# Swapping residues in an antibody against a PqqD family protein

The target was a PqqD family protein from Alicyclobacillus ferrooxydans, possibly a single domain of it.

Target sequence: MSCVYRWGAQVESVSVDEEWLVMDPENMSMTKLEDVAAFIWSRLQMPCTIDALVSRVVVEFDVSRAQAESDVVQFLNELQVMGLVERND

Starting antibody Fv, numbered sequentially along each chain: VH: QVQLVQSGGEVKKPGASVKVSCKASGYNTKYGFISWVRQAPGQGLEWMGWIEIGFGKTKYAQKVQGRVSMTIDTHTSTANMELRSLRSDDTAVYYCAKLTVLYDSSGSYDDEVVWGQGTTVTVSS VL: DVVMTQSPLSLPVTLGQPASISCRSSQSALDKMGETNLSWFQQRPGQSPRRLIYKVSNRDSGVPDRFSGSGSGTDFTLKISRVEAEDVGVYYCMQLYKGTWTFGGGTKVEIK

In silico complex, binder last:
Amino acid sequence: MSCVYRWGAQVESVSVDEEWLVMDPENMSMTKLEDVAAFIWSRLQMPCTIDALVSRVVVEFDVSRAQAESDVVQFLNELQVMGLVERND
Amino acid sequence: QVQLVQSGGEVKKPGASVKVSCKASGYNTKYGFISWVRQAPGQGLEWMGWIEIGFGKTKYAQKVQGRVSMTIDTHTSTANMELRSLRSDDTAVYYCAKLTVLYDSSGSYDDEVVWGQGTTVTVSS
Amino acid sequence: DVVMTQSPLSLPVTLGQPASISCRSSQSALDKMGETNLSWFQQRPGQSPRRLIYKVSNRDSGVPDRFSGSGSGTDFTLKISRVEAEDVGVYYCMQLYKGTWTFGGGTKVEIK
Repeated sequence: MSCVYRWGAQVESVSVDEEWLVMDPENMSMTKLEDVAAFIWSRLQMPCTIDALVSRVVVEFDVSRAQAESDVVQFLNELQVMGLVERND
Repeated sequence: QVQLVQSGGEVKKPGASVKVSCKASGYNTKYGFISWVRQAPGQGLEWMGWIEIGFGKTKYAQKVQGRVSMTIDTHTSTANMELRSLRSDDTAVYYCAKLTVLYDSSGSYDDEVVWGQGTTVTVSS
Repeated sequence: DVVMTQSPLSLPVTLGQPASISCRSSQSALDKMGETNLSWFQQRPGQSPRRLIYKVSNRDSGVPDRFSGSGSGTDFTLKISRVEAEDVGVYYCMQLYKGTWTFGGGTKVEIK
């Protein structure tokens, strides 16, 4: 069974043009996401596996699968540390 | 540079309502928080609540919960704080403050707070 | 819930001498990363507040280096290494925790 990732339950985020803003009301801060990060973030509105995200990044950005996997894993780790995504086994 | 200009002072009777406005000018942003803080004569600072500019999410201090409403008109870049059922102990200078803490994926961030000039509200019979 | 207690309430200081202001939180408000969002504000007579320090020890833009913040857990300190005439005013600590602002009671700094 593959782990799925999605936005945390309390996350509020809005898209403006091709960028995303992620609100953190507990710290009264905002995070701006662009390019690949914005794309991955937009997909996390629904539960996604790492493999599904990697496949979409490869197609959308015409990059190697190795590079896409590295970027996706690193970004998900950062989001998880910040409490912005949930991981479910 | 952002500047916050507040509406003029007001004198109200107990039981009335007051609406204080806070207009942002200069470098504007679609994001940030407008926090409201008051200061009774000779007293310290008391937080009342905030509103988030982009989403309109609010959080109110428990002491004023139920009597306060905070809104923002993004078209005019104006935040409003309404305090209802006024009492004499609501006499204070009311400040707005804009907090902008923005991180981006490049590792850059801004952390800025700017204050309005204050609005004196006097509640007397 | 959180109470911020400042001491002293009044601090008369001779020009050129150091000043130290204490702020104590009634409970530790560390996030899971071990960080506290504690700020220090200065309010000069007749003026709006101005932030001096954020996240315990970071000086805000344009704040002279004679101002420094320190502390951890529940105990925090603002220091002015050499007080100048323009430093007269009331100083407030403020903790941001779970979206809530909690101010200390203030410390009035005067030149004697």

All structures and changes in binding described here were predicted by computation, and none was measured.

## Step 1: Heavy Phe33Tyr and Val101Glu

Together, heavy Phe33Tyr and Val101Glu left predicted affinity about level, so the starting design remained the current lead. Tyr33 traded contact with target Met23 for Pro25 and added a hydrogen bond to the target's Ser29 backbone. Glu101 kept valine's backbone hydrogen bond to target Met30.

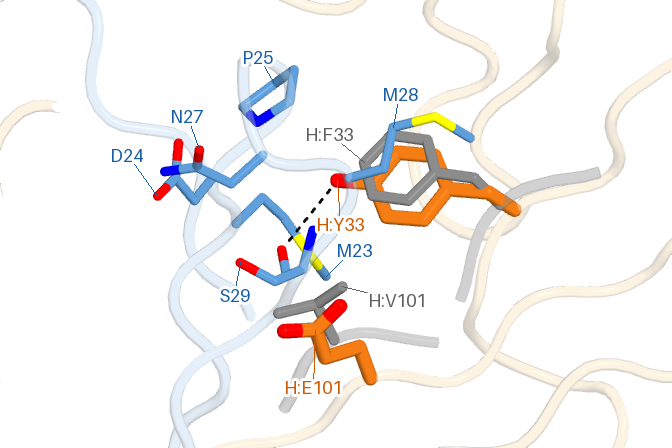
Heavy Phe33Tyr and Val101Glu near target Met23, Pro25, Met28 and Ser29, with old side chains gray, new ones orange and target residues blue. Throughout, dashed lines are the polar contacts of just the one model drawn; the text goes by what most predictions agree on, which may be fewer bonds.

## Step 2: Heavy Glu52Asn

Heavy Glu52Asn, in CDR-H2, was computed to be favorable and was carried forward. Both side chains touched target Met23, while contact with target Met30 passed from heavy Tyr31 to Phe55. A neutral amide may suit a greasy methionine better than a carboxylate, which is costly to bury.

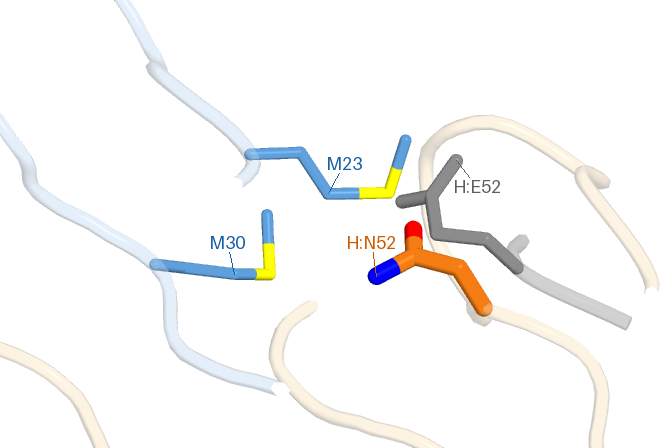
Heavy Glu52Asn with target Met23 and Met30.

## Step 3: Heavy Tyr103Ile

With heavy Tyr103Ile, the modelled interaction got weaker, and tyrosine stayed. Isoleucine preserved this CDR-H3 position's backbone hydrogen bonds to target Met30 and Lys32 but lost the ring's contacts with Ser29, Thr31 and Met82. A side chain that branches close to the backbone may fit poorly here.

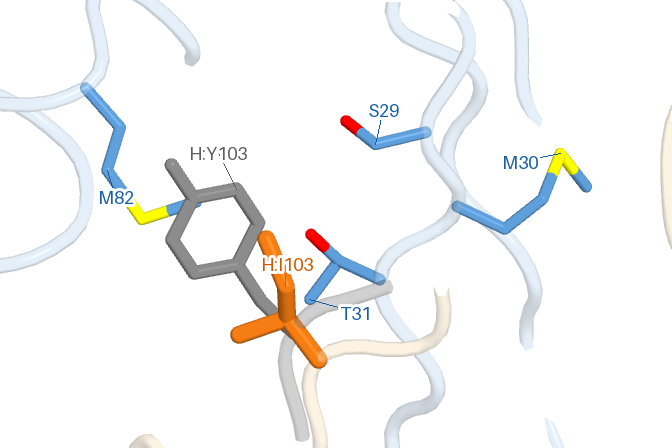
Heavy Tyr103Ile with target Ser29, Met30, Thr31 and Met82.

## Step 4: Heavy Phe55Gln

Predicted affinity fell sharply with heavy Phe55Gln, which was dropped. Phenylalanine had covered target Glu12, Ser13, Val14, Leu21, Met23 and Met30, whereas glutamine reached only Glu12 and Val14. Heavy Asn52 and Lys57 also lost Met23. A flexible polar chain was probably a poor cover for this largely hydrophobic patch.

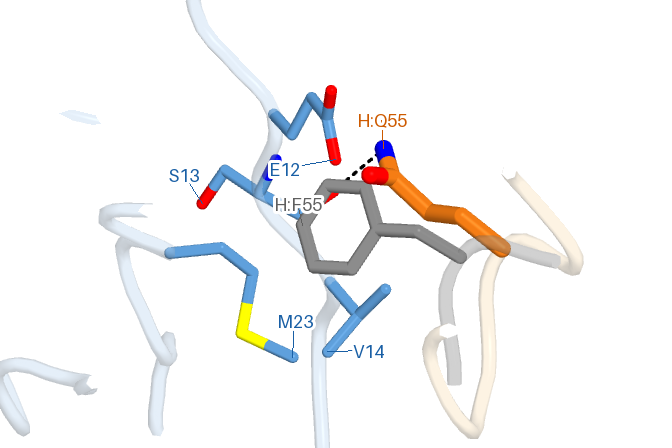
Heavy Phe55Gln near target Glu12, Ser13, Val14 and Met23, with the old binder laid onto the new pose.

## Step 5: Heavy Leu99Phe

Heavy Leu99Phe made little difference to predicted binding and was not kept. Either side chain rested against target Met28, and the larger ring found no new partner.

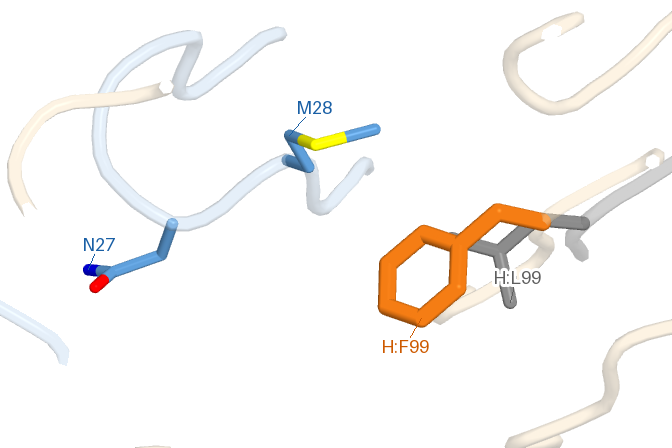
Heavy Leu99Phe with target Asn27 and Met28.

## Step 6: Light Tyr97Gly

Light Tyr97Gly, in CDR-L3, was computed to be roughly neutral, leaving the current lead in place. Tyrosine had only grazed target Glu26, so there was apparently little to lose. Elsewhere, light Lys98 gained a backbone hydrogen bond to Glu26, and heavy Tyr103 lost touch with target Met82.

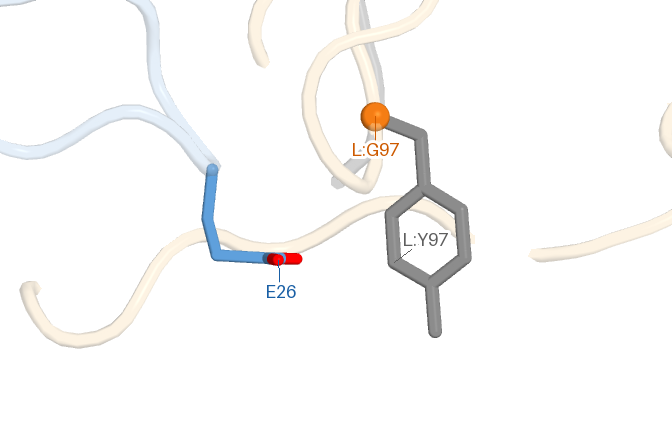
Light Tyr97Gly beside target Glu26, with the old binder laid onto the new pose.

## Step 7: Light Gly99Gln

The design carrying light Gly99Gln was predicted to bind far more weakly and was set aside. Glutamine touched target Pro25 and hydrogen-bonded to Glu26, but glycine's backbone-to-backbone bond with Glu26 disappeared, as did heavy Lys57's contact with Pro25. Glycine may allow a close approach or loop shape that a side chain disrupts.

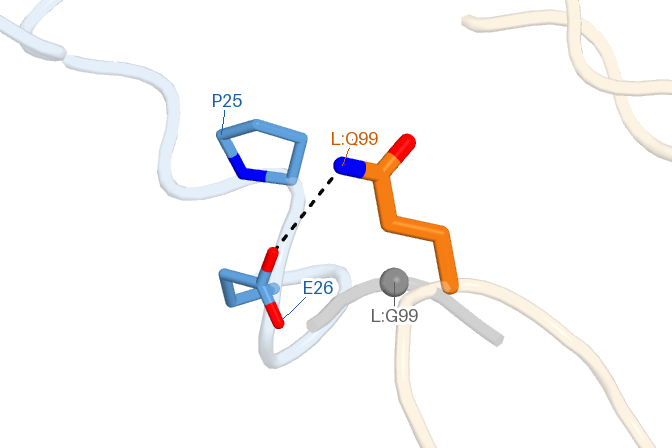
Light Gly99Gln with target Pro25 and Glu26.

## Step 8: Heavy Phe33Val

Heavy Phe33Val, in CDR-H1, was computed to be strongly unfavorable, so phenylalanine remained. The ring had spanned target Met23, Met28 and Ser29, while valine met only Met28. Heavy Trp50 and Lys57 also lost target Pro25, suggesting that the ring helped seat its neighbors.

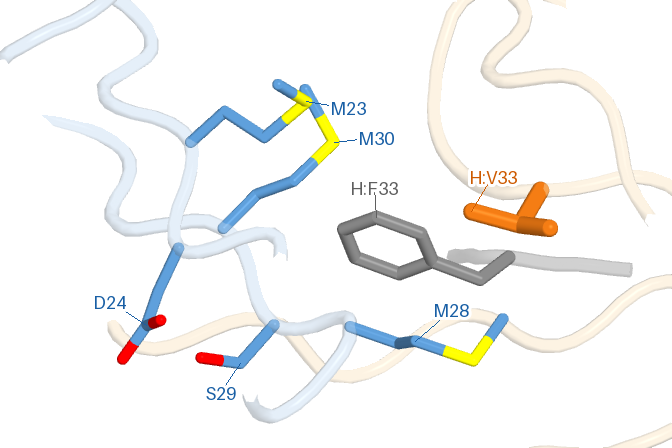
Heavy Phe33Val near target Met23, Met28 and Ser29.

## Step 9: Heavy Phe33Ile

Heavy Phe33Ile was far inferior to the current lead by the score and was discarded. Like valine, isoleucine reached only target Met28, and the neighboring Pro25 contacts vanished again. New CDR-H3 contacts with target Lys32 and Leu33 did not compensate. Since tyrosine had been tolerated, the position seemed to need a flat ring as well as hydrophobicity.

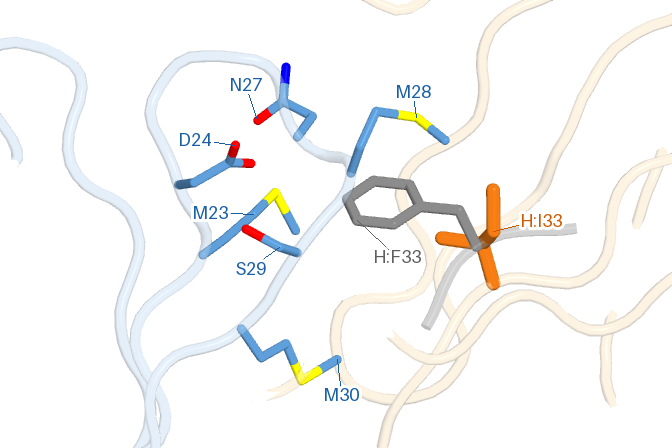
Heavy Phe33Ile near target Met23, Met28 and Ser29.

## Step 10: Heavy Leu102Phe

Predicted affinity rose with heavy Leu102Phe, which joined Asn52 in the current lead. The ring kept leucine's contact with target Met30 and extended to Lys32, whose long aliphatic stem can lie against an aromatic face. Heavy Ser105 also gained contact with target Leu33 and a hydrogen bond to the Glu34 backbone. These gains apparently outweighed heavy Asp104 coming near the like-charged Glu34.

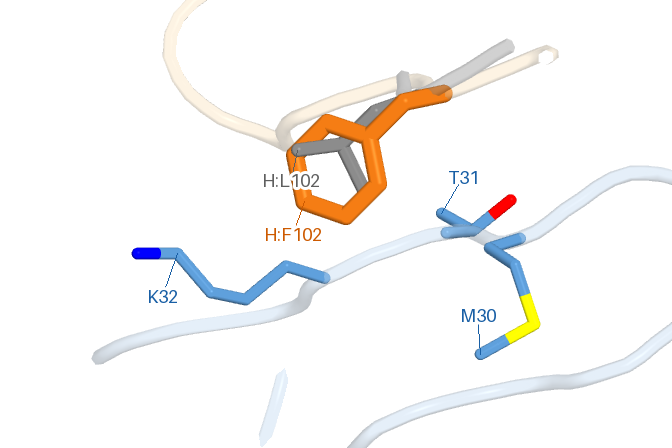
Heavy Leu102Phe with target Met30, Thr31 and Lys32.

## Step 11: Heavy Gly54Phe and Val101Asn

The modelled interaction got stronger with heavy Gly54Phe and Val101Asn, and both were carried forward. Glycine had made no steady contact, whereas Phe54 lay against target Val14 and Leu21. Asn101 repeated valine's contact with target Ser29 and backbone bond to Met30. The added hydrophobic cover was a plausible explanation, though neither swap was tried alone.

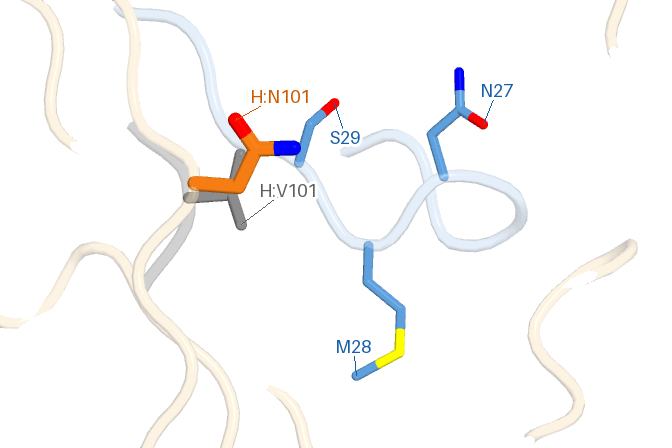
Heavy Val101Asn with target Asn27, Met28 and Ser29.

## Step 12: Heavy Asn101Val and light Met33Gln

Pairing heavy Asn101Val with light Met33Gln left predicted affinity essentially unchanged, and neither was kept. Val101 held the same contacts as asparagine, and light Gln33 touched target Val81 as methionine had. Heavy position 101 seemed to work mainly through its backbone, which any of these side chains could leave intact.

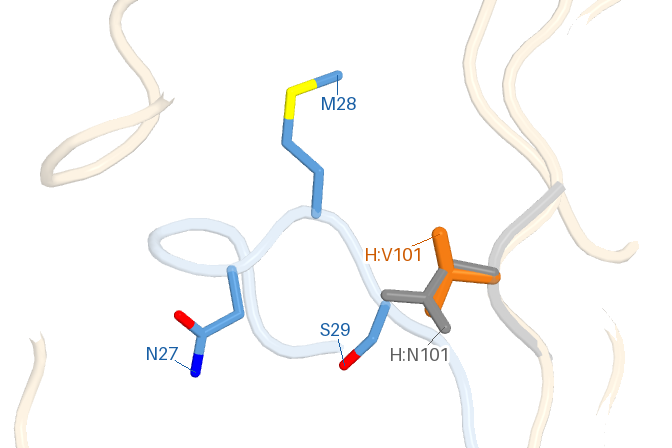
Heavy Asn101Val with target Asn27, Met28 and Ser29.

## Step 13: Heavy Phe55Trp and light Leu96Thr

The combination of heavy Phe55Trp and light Leu96Thr was predicted to bind more weakly and was dropped. Tryptophan retained phenylalanine's partners and added target Val22. Leucine had rested on target Asn27 and Met28, but the shorter threonine merely brushed Glu26 and Met28. Either lost packing at Met28 or crowding by the bigger ring could have been responsible.

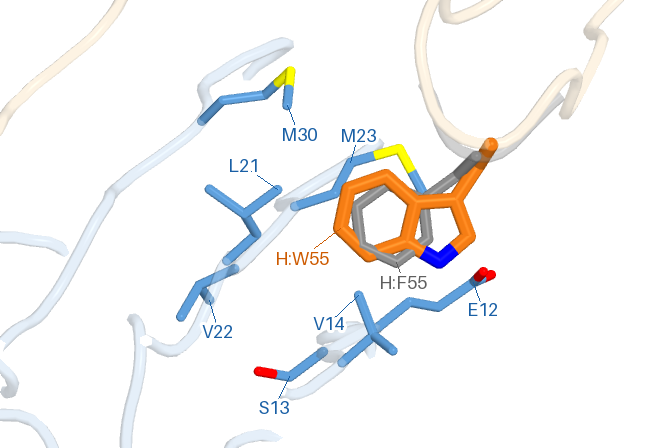
Heavy Phe55Trp near target Val14, Leu21, Val22, Met23 and Met30.

## Step 14: Heavy Tyr31His

Heavy Tyr31His scored about even with the current lead, which stood. Histidine kept contact with target Leu21 but lost Met30, perhaps at little cost because heavy Phe55 and Phe102 already covered that methionine.

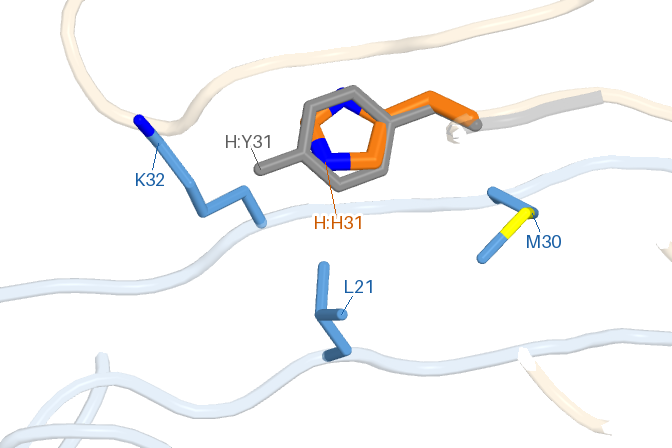
Heavy Tyr31His near target Leu21, Met30 and Lys32.

## Step 15: Heavy Phe54Ile and Ser105Ala

Heavy Phe54Ile with Ser105Ala was computed to be unfavorable, and both were left behind. Ile54 kept target Leu21 but exchanged Val14 for Met30. Ala105 retained the backbone bond to target Lys32 and contact with Leu33, but had no hydroxyl to bond to the Glu34 backbone. The two effects could not be separated.

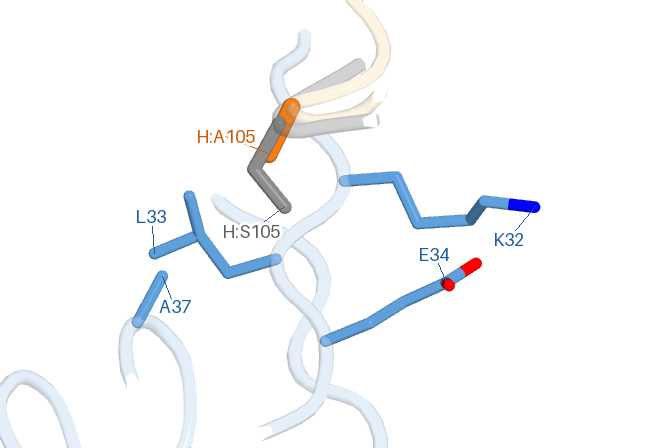
Heavy Ser105Ala with target Lys32, Leu33 and Glu34.

## Step 16: Heavy Asp104Glu

The modelled interaction held steady with heavy Asp104Glu, so aspartate stayed. Each acid formed a salt bridge with target Lys32 while sitting near the negative Glu34. The extra length apparently left that balance undisturbed.

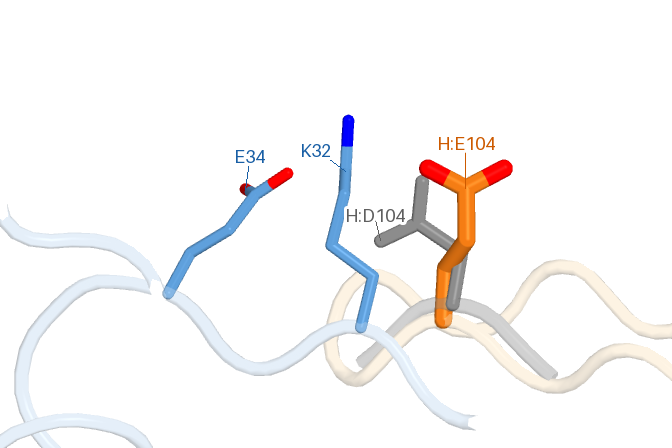
Heavy Asp104Glu with target Lys32 and Glu34.

## Step 17: Heavy Tyr103Arg

Predicted affinity hardly moved with heavy Tyr103Arg, and the swap was not adopted. Arginine kept the backbone bonds to target Met30 and Lys32 but lost contact with Thr31 and Met82, and heavy Asp104 lost its salt bridge. Isoleucine had shed similar contacts and fared worse, a difference the contacts did not explain.

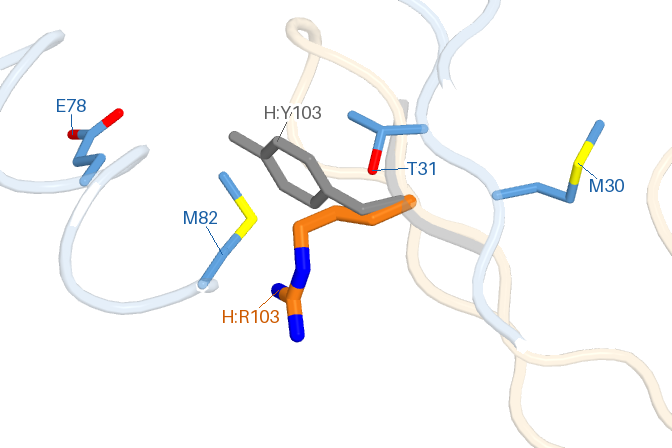
Heavy Tyr103Arg near target Met30, Thr31, Glu78 and Met82.

## The final design

The best design was the one from step 11, carrying heavy Glu52Asn, Gly54Phe, Val101Asn and Leu102Phe with an unchanged light chain. It was predicted to bind far more tightly than the start, with a confidently modelled interface.

Final sequence: VH: QVQLVQSGGEVKKPGASVKVSCKASGYNTKYGFISWVRQAPGQGLEWMGWINIFFGKTKYAQKVQGRVSMTIDTHTSTANMELRSLRSDDTAVYYCAKLTNFYDSSGSYDDEVVWGQGTTVTVSS VL: DVVMTQSPLSLPVTLGQPASISCRSSQSALDKMGETNLSWFQQRPGQSPRRLIYKVSNRDSGVPDRFSGSGSGTDFTLKISRVEAEDVGVYYCMQLYKGTWTFGGGTKVEIK

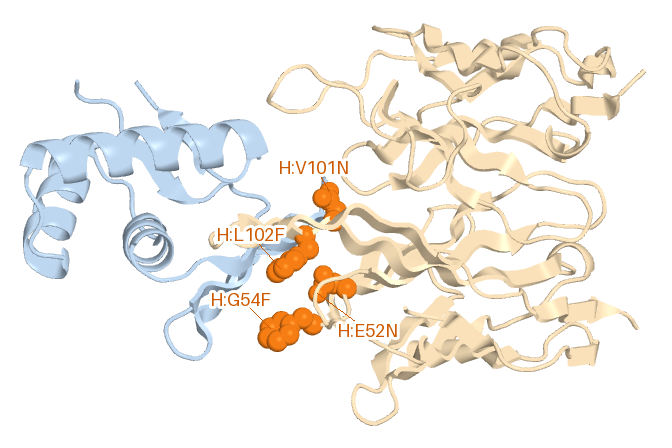
The whole final complex, with the target pale blue, the binder pale orange and side chains that differ from the start as orange spheres.

## What this target wants from a binder

The predictions favored aromatic cover over the target's Val14, Leu21, Met23, Met28 and Met30. That meant a ring at heavy 33, phenylalanine at heavy 55 and 102, and probably at heavy 54 too. Beside target Met23, neutral asparagine was preferred to glutamate at heavy 52.

Backbone hydrogen bonds carried the other part of the modelled interface. Heavy 101, 103 and 105 paired with target Met30 and Lys32, and light Gly99 with target Glu26. Side chains were fairly free at heavy 101, while heavy 103 accepted tyrosine or arginine and heavy 104 either acid.

The predictions argued most strongly against valine or isoleucine at heavy 33, glutamine at heavy 55 and glutamine in place of light Gly99, and less strongly against isoleucine at heavy 103. Light Leu96 and heavy Ser105 looked worth keeping, although their replacements were tried only in pairs.